Engineer: How does a binder cover exposed hydrophobic side chains when charged ones lie right beside them? That is the problem at this site on a bacterial SprT-like domain-containing protein, and our binder is a nanobody.

Target: MRTNQWLEEKFEIMLADNFADMDIKNPIFIKFGRKSKRRLGSIALREVRGEQDKMSIIVLNGYFRSEEVPEEVILVTIAHELVHYLHGFNSYHEQAHDFPHKGSVVNKELRRRGFSNQLQFQRQWLKINWKNIIVNNY

Starting nanobody: QVQLQESGGGLVQAGGSLRLSCAASGSSFSDYNLGWYRQAPGKQREFVAISRRGVDQVAGSVKGRFTISRDNAKNTVYLQMNSLEPEDTAVYYCNVFSPDDNYWGQGTQVTVSA

Here is the predicted structure of the unmutated complex.
Amino acid sequence: MRTNQWLEEKFEIMLADNFADMDIKNPIFIKFGRKSKRRLGSIALREVRGEQDKMSIIVLNGYFRSEEVPEEVILVTIAHELVHYLHGFNSYHEQAHDFPHKGSVVNKELRRRGFSNQLQFQRQWLKINWKNIIVNNY
Amino acid sequence: QVQLQESGGGLVQAGGSLRLSCAASGSSFSDYNLGWYRQAPGKQREFVAISRRGVDQVAGSVKGRFTISRDNAKNTVYLQMNSLEPEDTAVYYCNVFSPDDNYWGQGTQVTVSA
């Protein structure tokens, strides 16, 4: 089973390799969360007790702990949440769009950053295999 | 409970360097997300850097000039500040930061003269 440490290491590499131009305006944390049949990942902005400063928490689907899920599916999901961070959703960046997913704005940014093949792989792999992941890890 | 003590602040000329240190109490130091924030007079406190389990994040305004590091044997986190500019003048605070815990040091003054 994959660990939060594994996830954190992949996150650091992605920041350095694919998001080096992105200003980090507030801390970003990443972890695996609960198993979800539908949501691959999310980002939330949370207050720490007794402080006004907030952190952005990226949560990946708990099913992604299984090594049966290709690493590439997880990496694209991380990149997706980082684009939300960049666009000002649940981060200290100014909000760039009225809605986080309207007009394919996330996928356009991911393609610009070189994730076109990985997006296609993720879509195809999930279409074929996701039900089996859910059944086998129920 | 965590206690944090900063040191290494002072007066330095523009272009110079300083290294800030933050000693942390507690038996779980290697598990802490340790960071640095700064606050200039009349401004809001801003994020500078955070270090956790080999993942470092540095604010864009200081990227390339500041480096965060830690020494688990000494329970200490460091902020190496190079190519200092007058705009870096602030009180620098050490911080343990996570979804559940937030502890701050007393702060150490850094003053960069032109």

Analyst: Burying hydrophobic surface generally helps, while burying a charge without a partner is costly. All structures and binding effects here are computed, not measured. Numbering is sequential along each chain, with no antibody scheme, and mutations are always in the binder.

Engineer: What does R52W/Q57L do in CDR2? Arg52 forms a salt bridge with target Glu8 and lies against Phe29. Gln57 touches target Ile24 and Ile28, hydrogen-bonding to the latter's backbone.

Analyst: It ranks worse than the start, which remains the running best. The variant cannot be placed reliably. Tryptophan lacks the charge and leucine the hydrogen-bonding side chain, so either loss could matter.

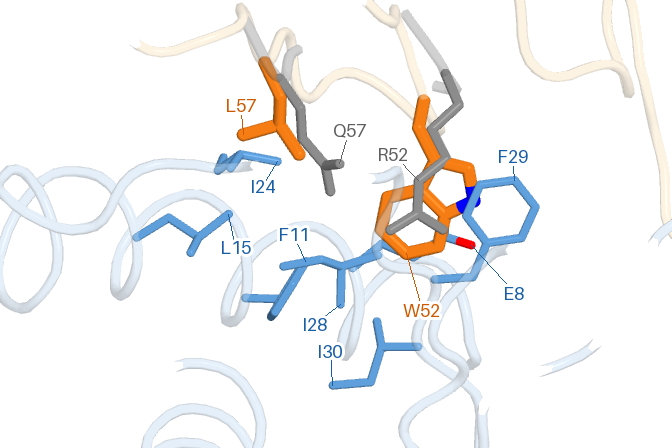
R52W/Q57L overlaid on the earlier pose, with old side chains gray, new ones orange, and target residues including Glu8, Ile28 and Phe29 blue. In every panel, a dashed line is a polar contact in that particular model; the description keeps to bonds found in a majority of the models.

Engineer: And F97Y? In CDR3, Phe97 rests against target Pro27, Val48 and Met55.

Analyst: Computed binding is about level, so phenylalanine stays. There is no dependable structure to show what the added hydroxyl does.

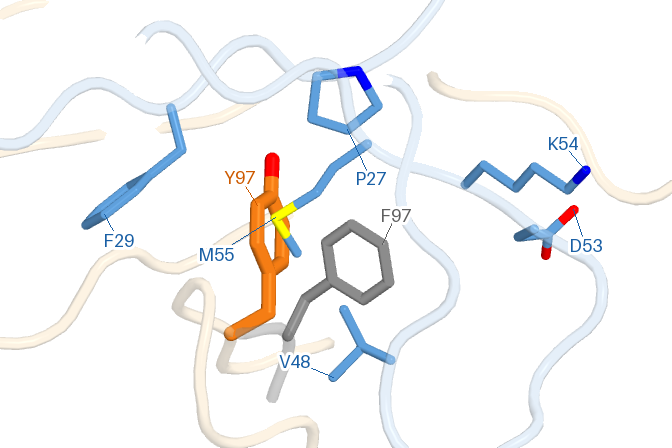
F97Y beside target Pro27, Val48 and Met55.

Engineer: What about Q57L/N102Q? Gln57 has that bond to the target's Ile28 backbone, and CDR3's Asn102 touches target Val48 and Glu51.

Analyst: The pair comes out behind in the prediction and is dropped. Its pose is uncertain. Both variants containing Leu57 fall behind, which casts suspicion on it without isolating it.

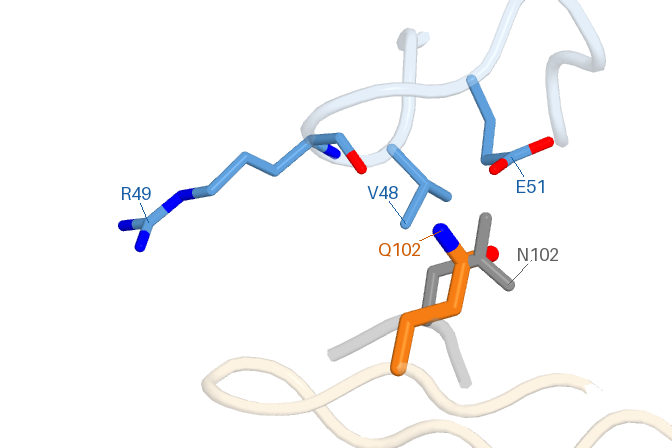
N102Q overlaid on the earlier pose, near target Val48, Arg49 and Glu51.

Engineer: How does G54R/N102V fare? Gly54 in CDR2 only grazes target Glu12, while Asn102 meets target Val48 and Glu51.

Analyst: Computed binding goes up sharply, making this the running best. Arg54 lies along Glu9 and Glu12 of the target helix, with a salt bridge to Glu9 and a hydrogen bond from its own backbone to Glu12. Val102 keeps target Val48. The pose shifts, moving binder Arg52 from target Glu8 and Phe29 to Glu12. A positive charge plausibly suits this acidic helix, though the two mutations share the credit.

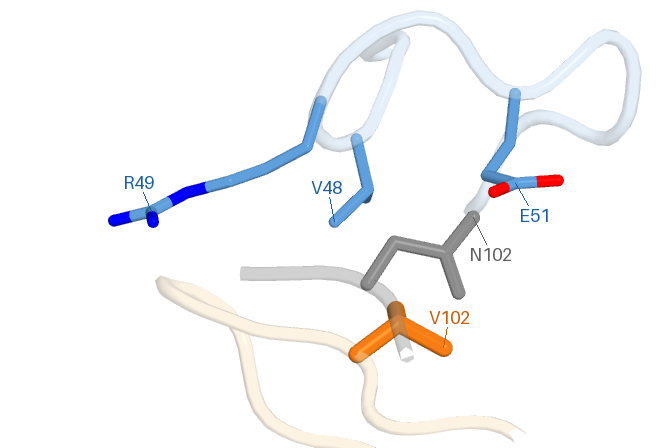
N102V with target Val48, Arg49 and Glu51.

Engineer: From there, what does R52P/D101P do? Arg52 now touches target Glu12 and hydrogen-bonds to the Ile28 backbone. Asp101 in CDR3 pairs with target Arg49.

Analyst: The predicted effect is negative, so neither is kept. Pro52 still touches target Glu12 but lacks the Ile28 bond, and Pro101 only brushes target Arg49. The lost polar contacts or proline's backbone constraints could be responsible.

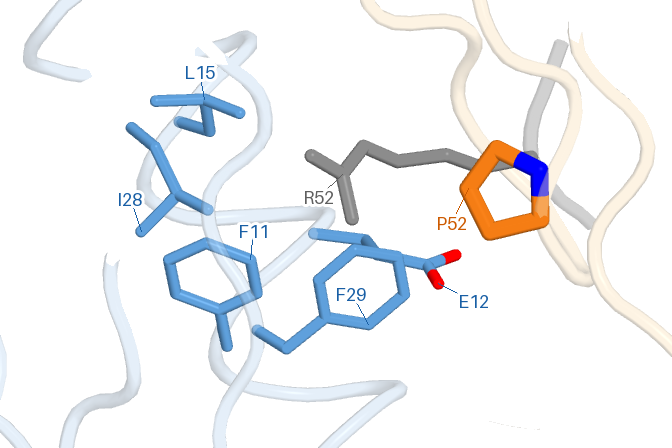
R52P among target Glu12, Leu15 and Ile28.

Engineer: And R53P? Arg53 in CDR2 touches target Gln5, forms a salt bridge with Glu8, and bonds through its own backbone to Glu12.

Analyst: It ranks better and is carried forward. Pro53 itself hardly reaches target Glu12, but its neighbours gain: Arg52 meets target Leu15, Arg54 forms a salt bridge with target Glu12, and Val55 reaches target Ala16. Proline may hold the loop in a shape that fits the helix, outweighing the contacts given up.

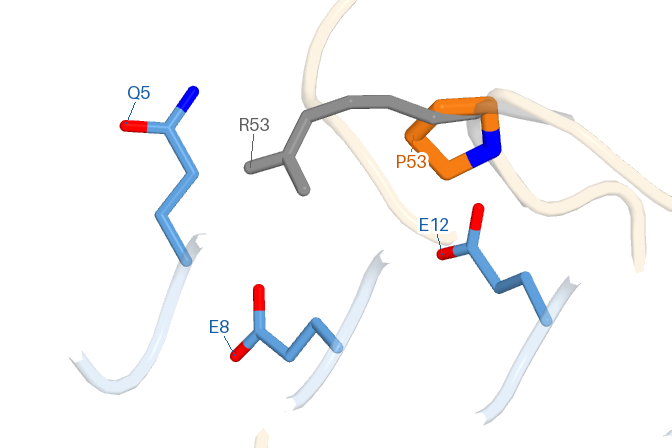
R53P near target Gln5, Glu8 and Glu12.

Engineer: What happens with N33T/P53V? Asn33 in CDR1 sits against target Phe29, and Pro53 skims target Glu12.

Analyst: Computed binding goes down steeply, and the running best stands. No trustworthy pose emerges. Valine may loosen the loop, or branched threonine may fit poorly by target Phe29, but the effects cannot be separated.

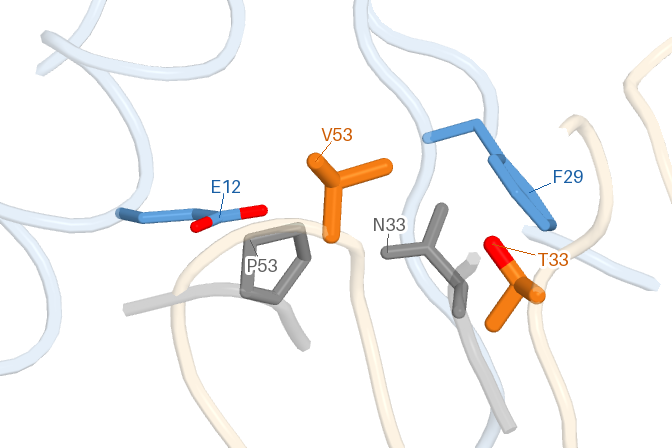
N33T/P53V with target Glu12 and Phe29.

Engineer: In CDR3, what about S98M/D100N? Ser98 lightly touches target Met55, and Asp100 has a salt bridge to target Arg46.

Analyst: This variant ranks far worse and is set aside. Neither new residue holds a consistent target contact. The salt bridge disappears, but the contacts alone do not explain so large a fall.

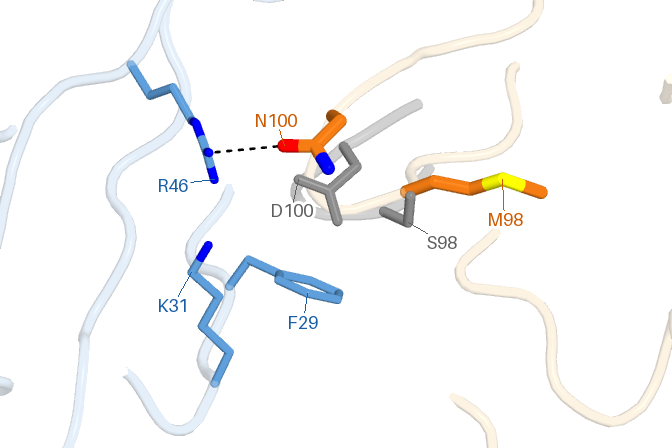
S98M/D100N near target Phe29, Lys31 and Arg46.

Engineer: What does R54H do? Arg54 lies against target Glu9 and Glu12, holding the latter by a salt bridge and a backbone hydrogen bond.

Analyst: It comes out behind in the prediction, so arginine stays. His54 preserves the packing and backbone bond, but an ordinary hydrogen bond replaces the salt bridge. Since histidine is mostly neutral, this single mutation suggests that the charge matters.

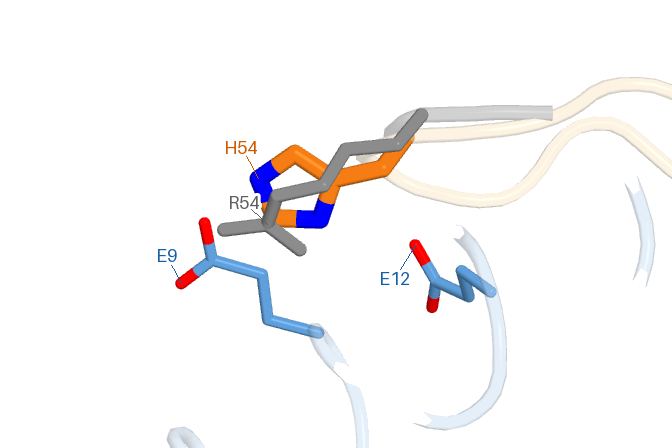
R54H beside target Glu9 and Glu12.

Engineer: And R54Y/A59W? Arg54 has those same helix contacts, while Ala59 in CDR2 just reaches target Asp23 and Ile24.

Analyst: The predicted effect is strongly negative, and both are discarded. Tyr54 keeps the packing and backbone bond without the salt bridge, and binder Arg52 loses target Leu15. For all its bulk, Trp59 only grazes target Asp23, Ile24 and Lys25. The missing charge probably contributes, and tryptophan may add its own cost.

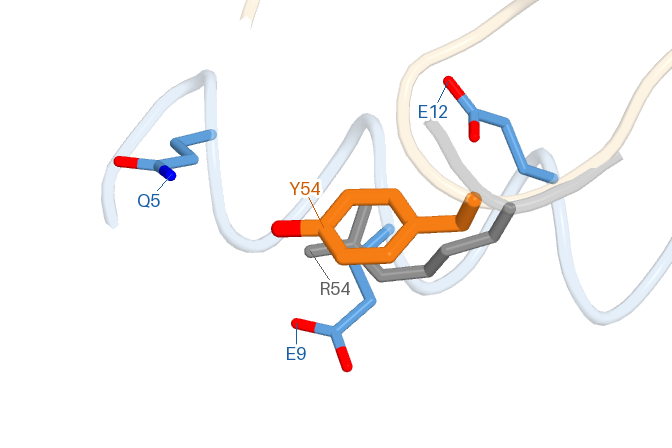
R54Y with target Gln5, Glu9 and Glu12.

Engineer: How about S98E/V102M? Ser98 brushes target Met55, and Val102 currently contacts target Val48 and Glu51.

Analyst: The ranking hardly moves, leaving the running best in place. Glu98 skims target Phe29 and Met55. Met102 rests on target Val48 and Met55, while binder Phe97 loses Met55, so one contact may simply replace another.

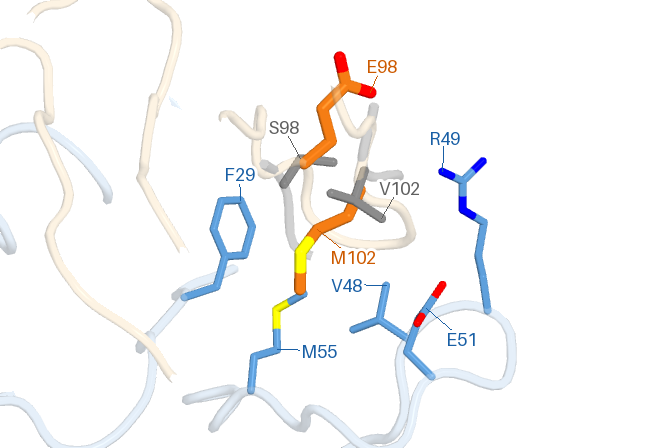
S98E/V102M around target Phe29, Val48 and Met55.

Engineer: What of D100L, at the aspartate that pairs with target Arg46?

Analyst: Computed binding is essentially unchanged, and Asp100 stays. Leu100 finds no lasting partner, so that salt bridge looks dispensable, perhaps because water competes for both charges. The fall with S98M/D100N therefore more likely involves Met98 or something particular to asparagine.

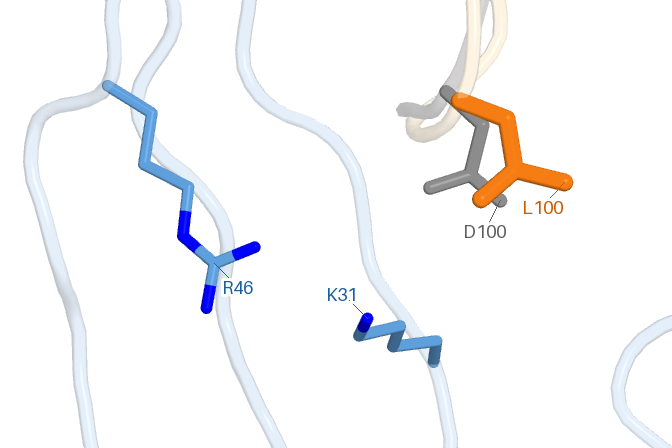
D100L near target Lys31 and Arg46.

Engineer: What does R52Y/V102Q give? Arg52 touches target Glu12 and Leu15 and bonds to the Ile28 backbone. Val102 sits by target Val48 and Glu51.

Analyst: It comes out ahead in the prediction and becomes the running best. Tyr52 retains arginine's contacts, including the hydrogen bond, and adds target Phe11. Gln102 touches target Val48 and Met55, and framework Arg45 gains a salt bridge to target Asp53. Tyrosine plausibly fits because it offers a ring to hydrophobic neighbours and a hydroxyl to the backbone, though its share is not isolated.

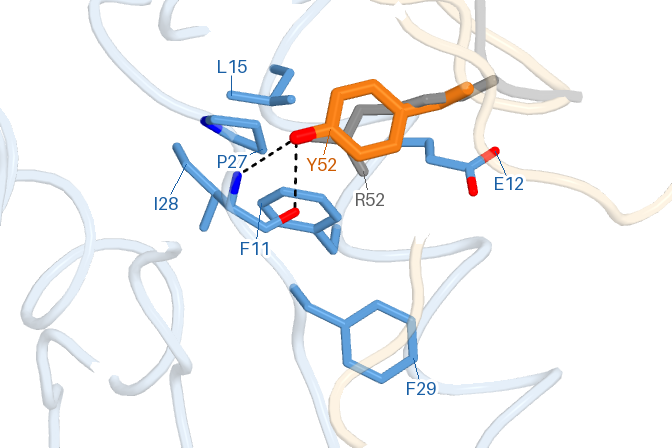
R52Y among target Phe11, Glu12, Leu15 and Ile28.

Engineer: And D101E? Asp101 forms a salt bridge with target Arg49.

Analyst: The predicted effect is neutral, so it is not adopted. The longer Glu101 makes only glancing contact with target Val48 and Arg49. This salt bridge also seems to contribute little.

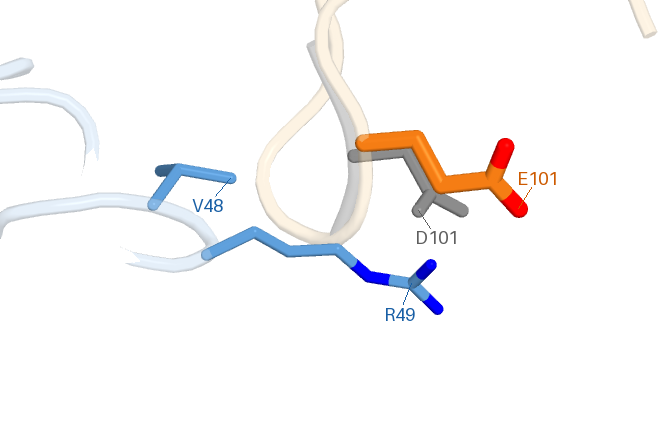
D101E beside target Val48 and Arg49.

Engineer: How does Y52F/V55Y fare? Tyr52 contacts target Phe11, Glu12 and Leu15 and bonds to Ile28. Val55 lies against target Glu12, Leu15 and Ala16.

Analyst: Computed binding goes down, and neither is retained. The pose shifts: Phe52 moves onto target Ile28, Phe29 and Met55 without the hydrogen bond. Tyr55 meets target Glu8, Phe11 and Glu12 and bonds to the Ile30 backbone, while binder Arg54 moves toward target Gln5 and Glu8. The missing hydroxyl or the extra bulk at 55 may displace CDR2.

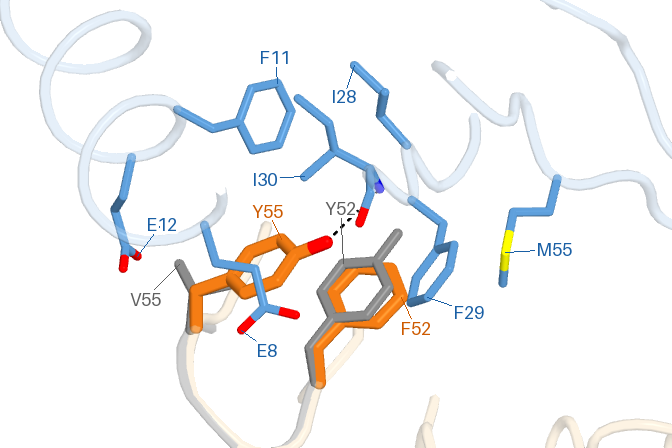
Y52F/V55Y with the old binder overlaid on the new pose, near target Phe11, Glu12, Ile28 and Ile30.

Engineer: What about F97I/P99I? Phe97 now touches target Pro27 and Met55, and Pro99 touches target Phe29 and Ile57.

Analyst: The variant ranks better, and both mutations are kept. Ile97 contacts target Phe29 and Met55, and Ile99 spans target Phe29, Lys31 and Ile57. Binder Asn33, Ile50 and Tyr52 also close around Phe29, although some contacts go, including Asp101's salt bridge to target Arg49. Together, the isoleucines may let the binder fit more snugly over these hydrophobic strands.

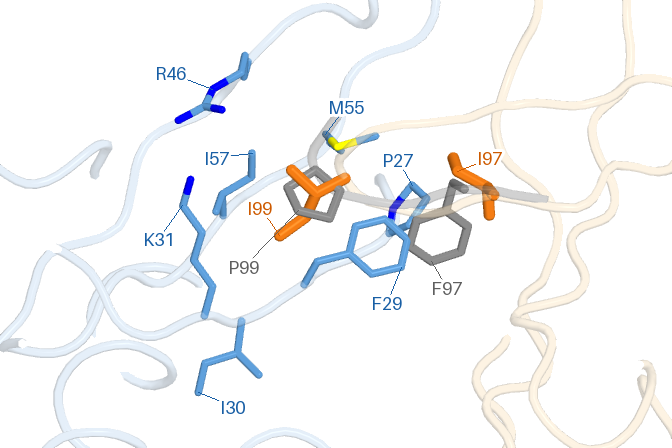
F97I/P99I against target Phe29, Lys31, Met55 and Ile57.

Engineer: Which design is best overall?

Analyst: That one, which carries R52Y/R53P/G54R/F97I/P99I/N102Q. It ranks far better than the start, and its interface is predicted with confidence.

Its sequence: QVQLQESGGGLVQAGGSLRLSCAASGSSFSDYNLGWYRQAPGKQREFVAISYPRVDQVAGSVKGRFTISRDNAKNTVYLQMNSLEPEDTAVYYCNVISIDDQYWGQGTQVTVSA

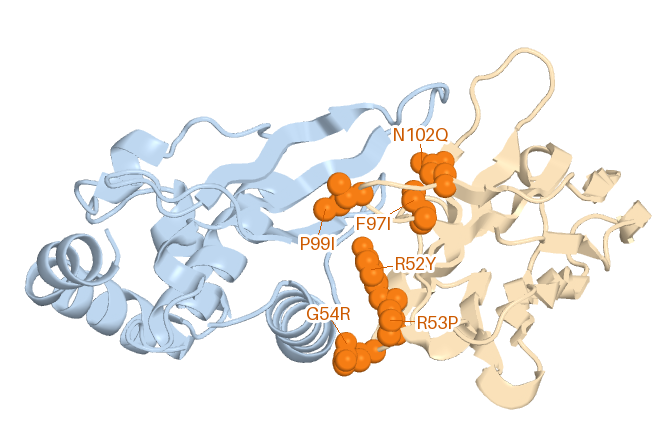
The whole final complex, with the target pale blue, the binder pale orange, and side chains that differ from the start as orange spheres.

Engineer: So what does this target want from a binder?

Analyst: At the target helix, the predictions favor a positive side chain at binder position 54, facing Glu9 and Glu12, with proline at 53. Single mutations support both. Paired mutations point to tyrosine at 52, combining packing with a bond to the target's Ile28 backbone, and compact valine at 55.

Over target Phe29, Met55 and Ile57, they favor branched hydrophobic residues at 97 and 99, taken together. The binder's framework also takes part: Phe47 and Lys63 meet the target loop from Ala20 to Pro27, and Arg45 pairs with target Glu51 and Asp53. Binder position 102 appears tolerant, and salt bridges from 100 and 101 seem optional.

The predictions disfavor removing the charge at 54. Less certainly, since these come only in pairs, they argue against tryptophan, proline or phenylalanine at 52, valine at 53, leucine at 57, threonine at 33, methionine at 98, and large aromatics at 55 or 59.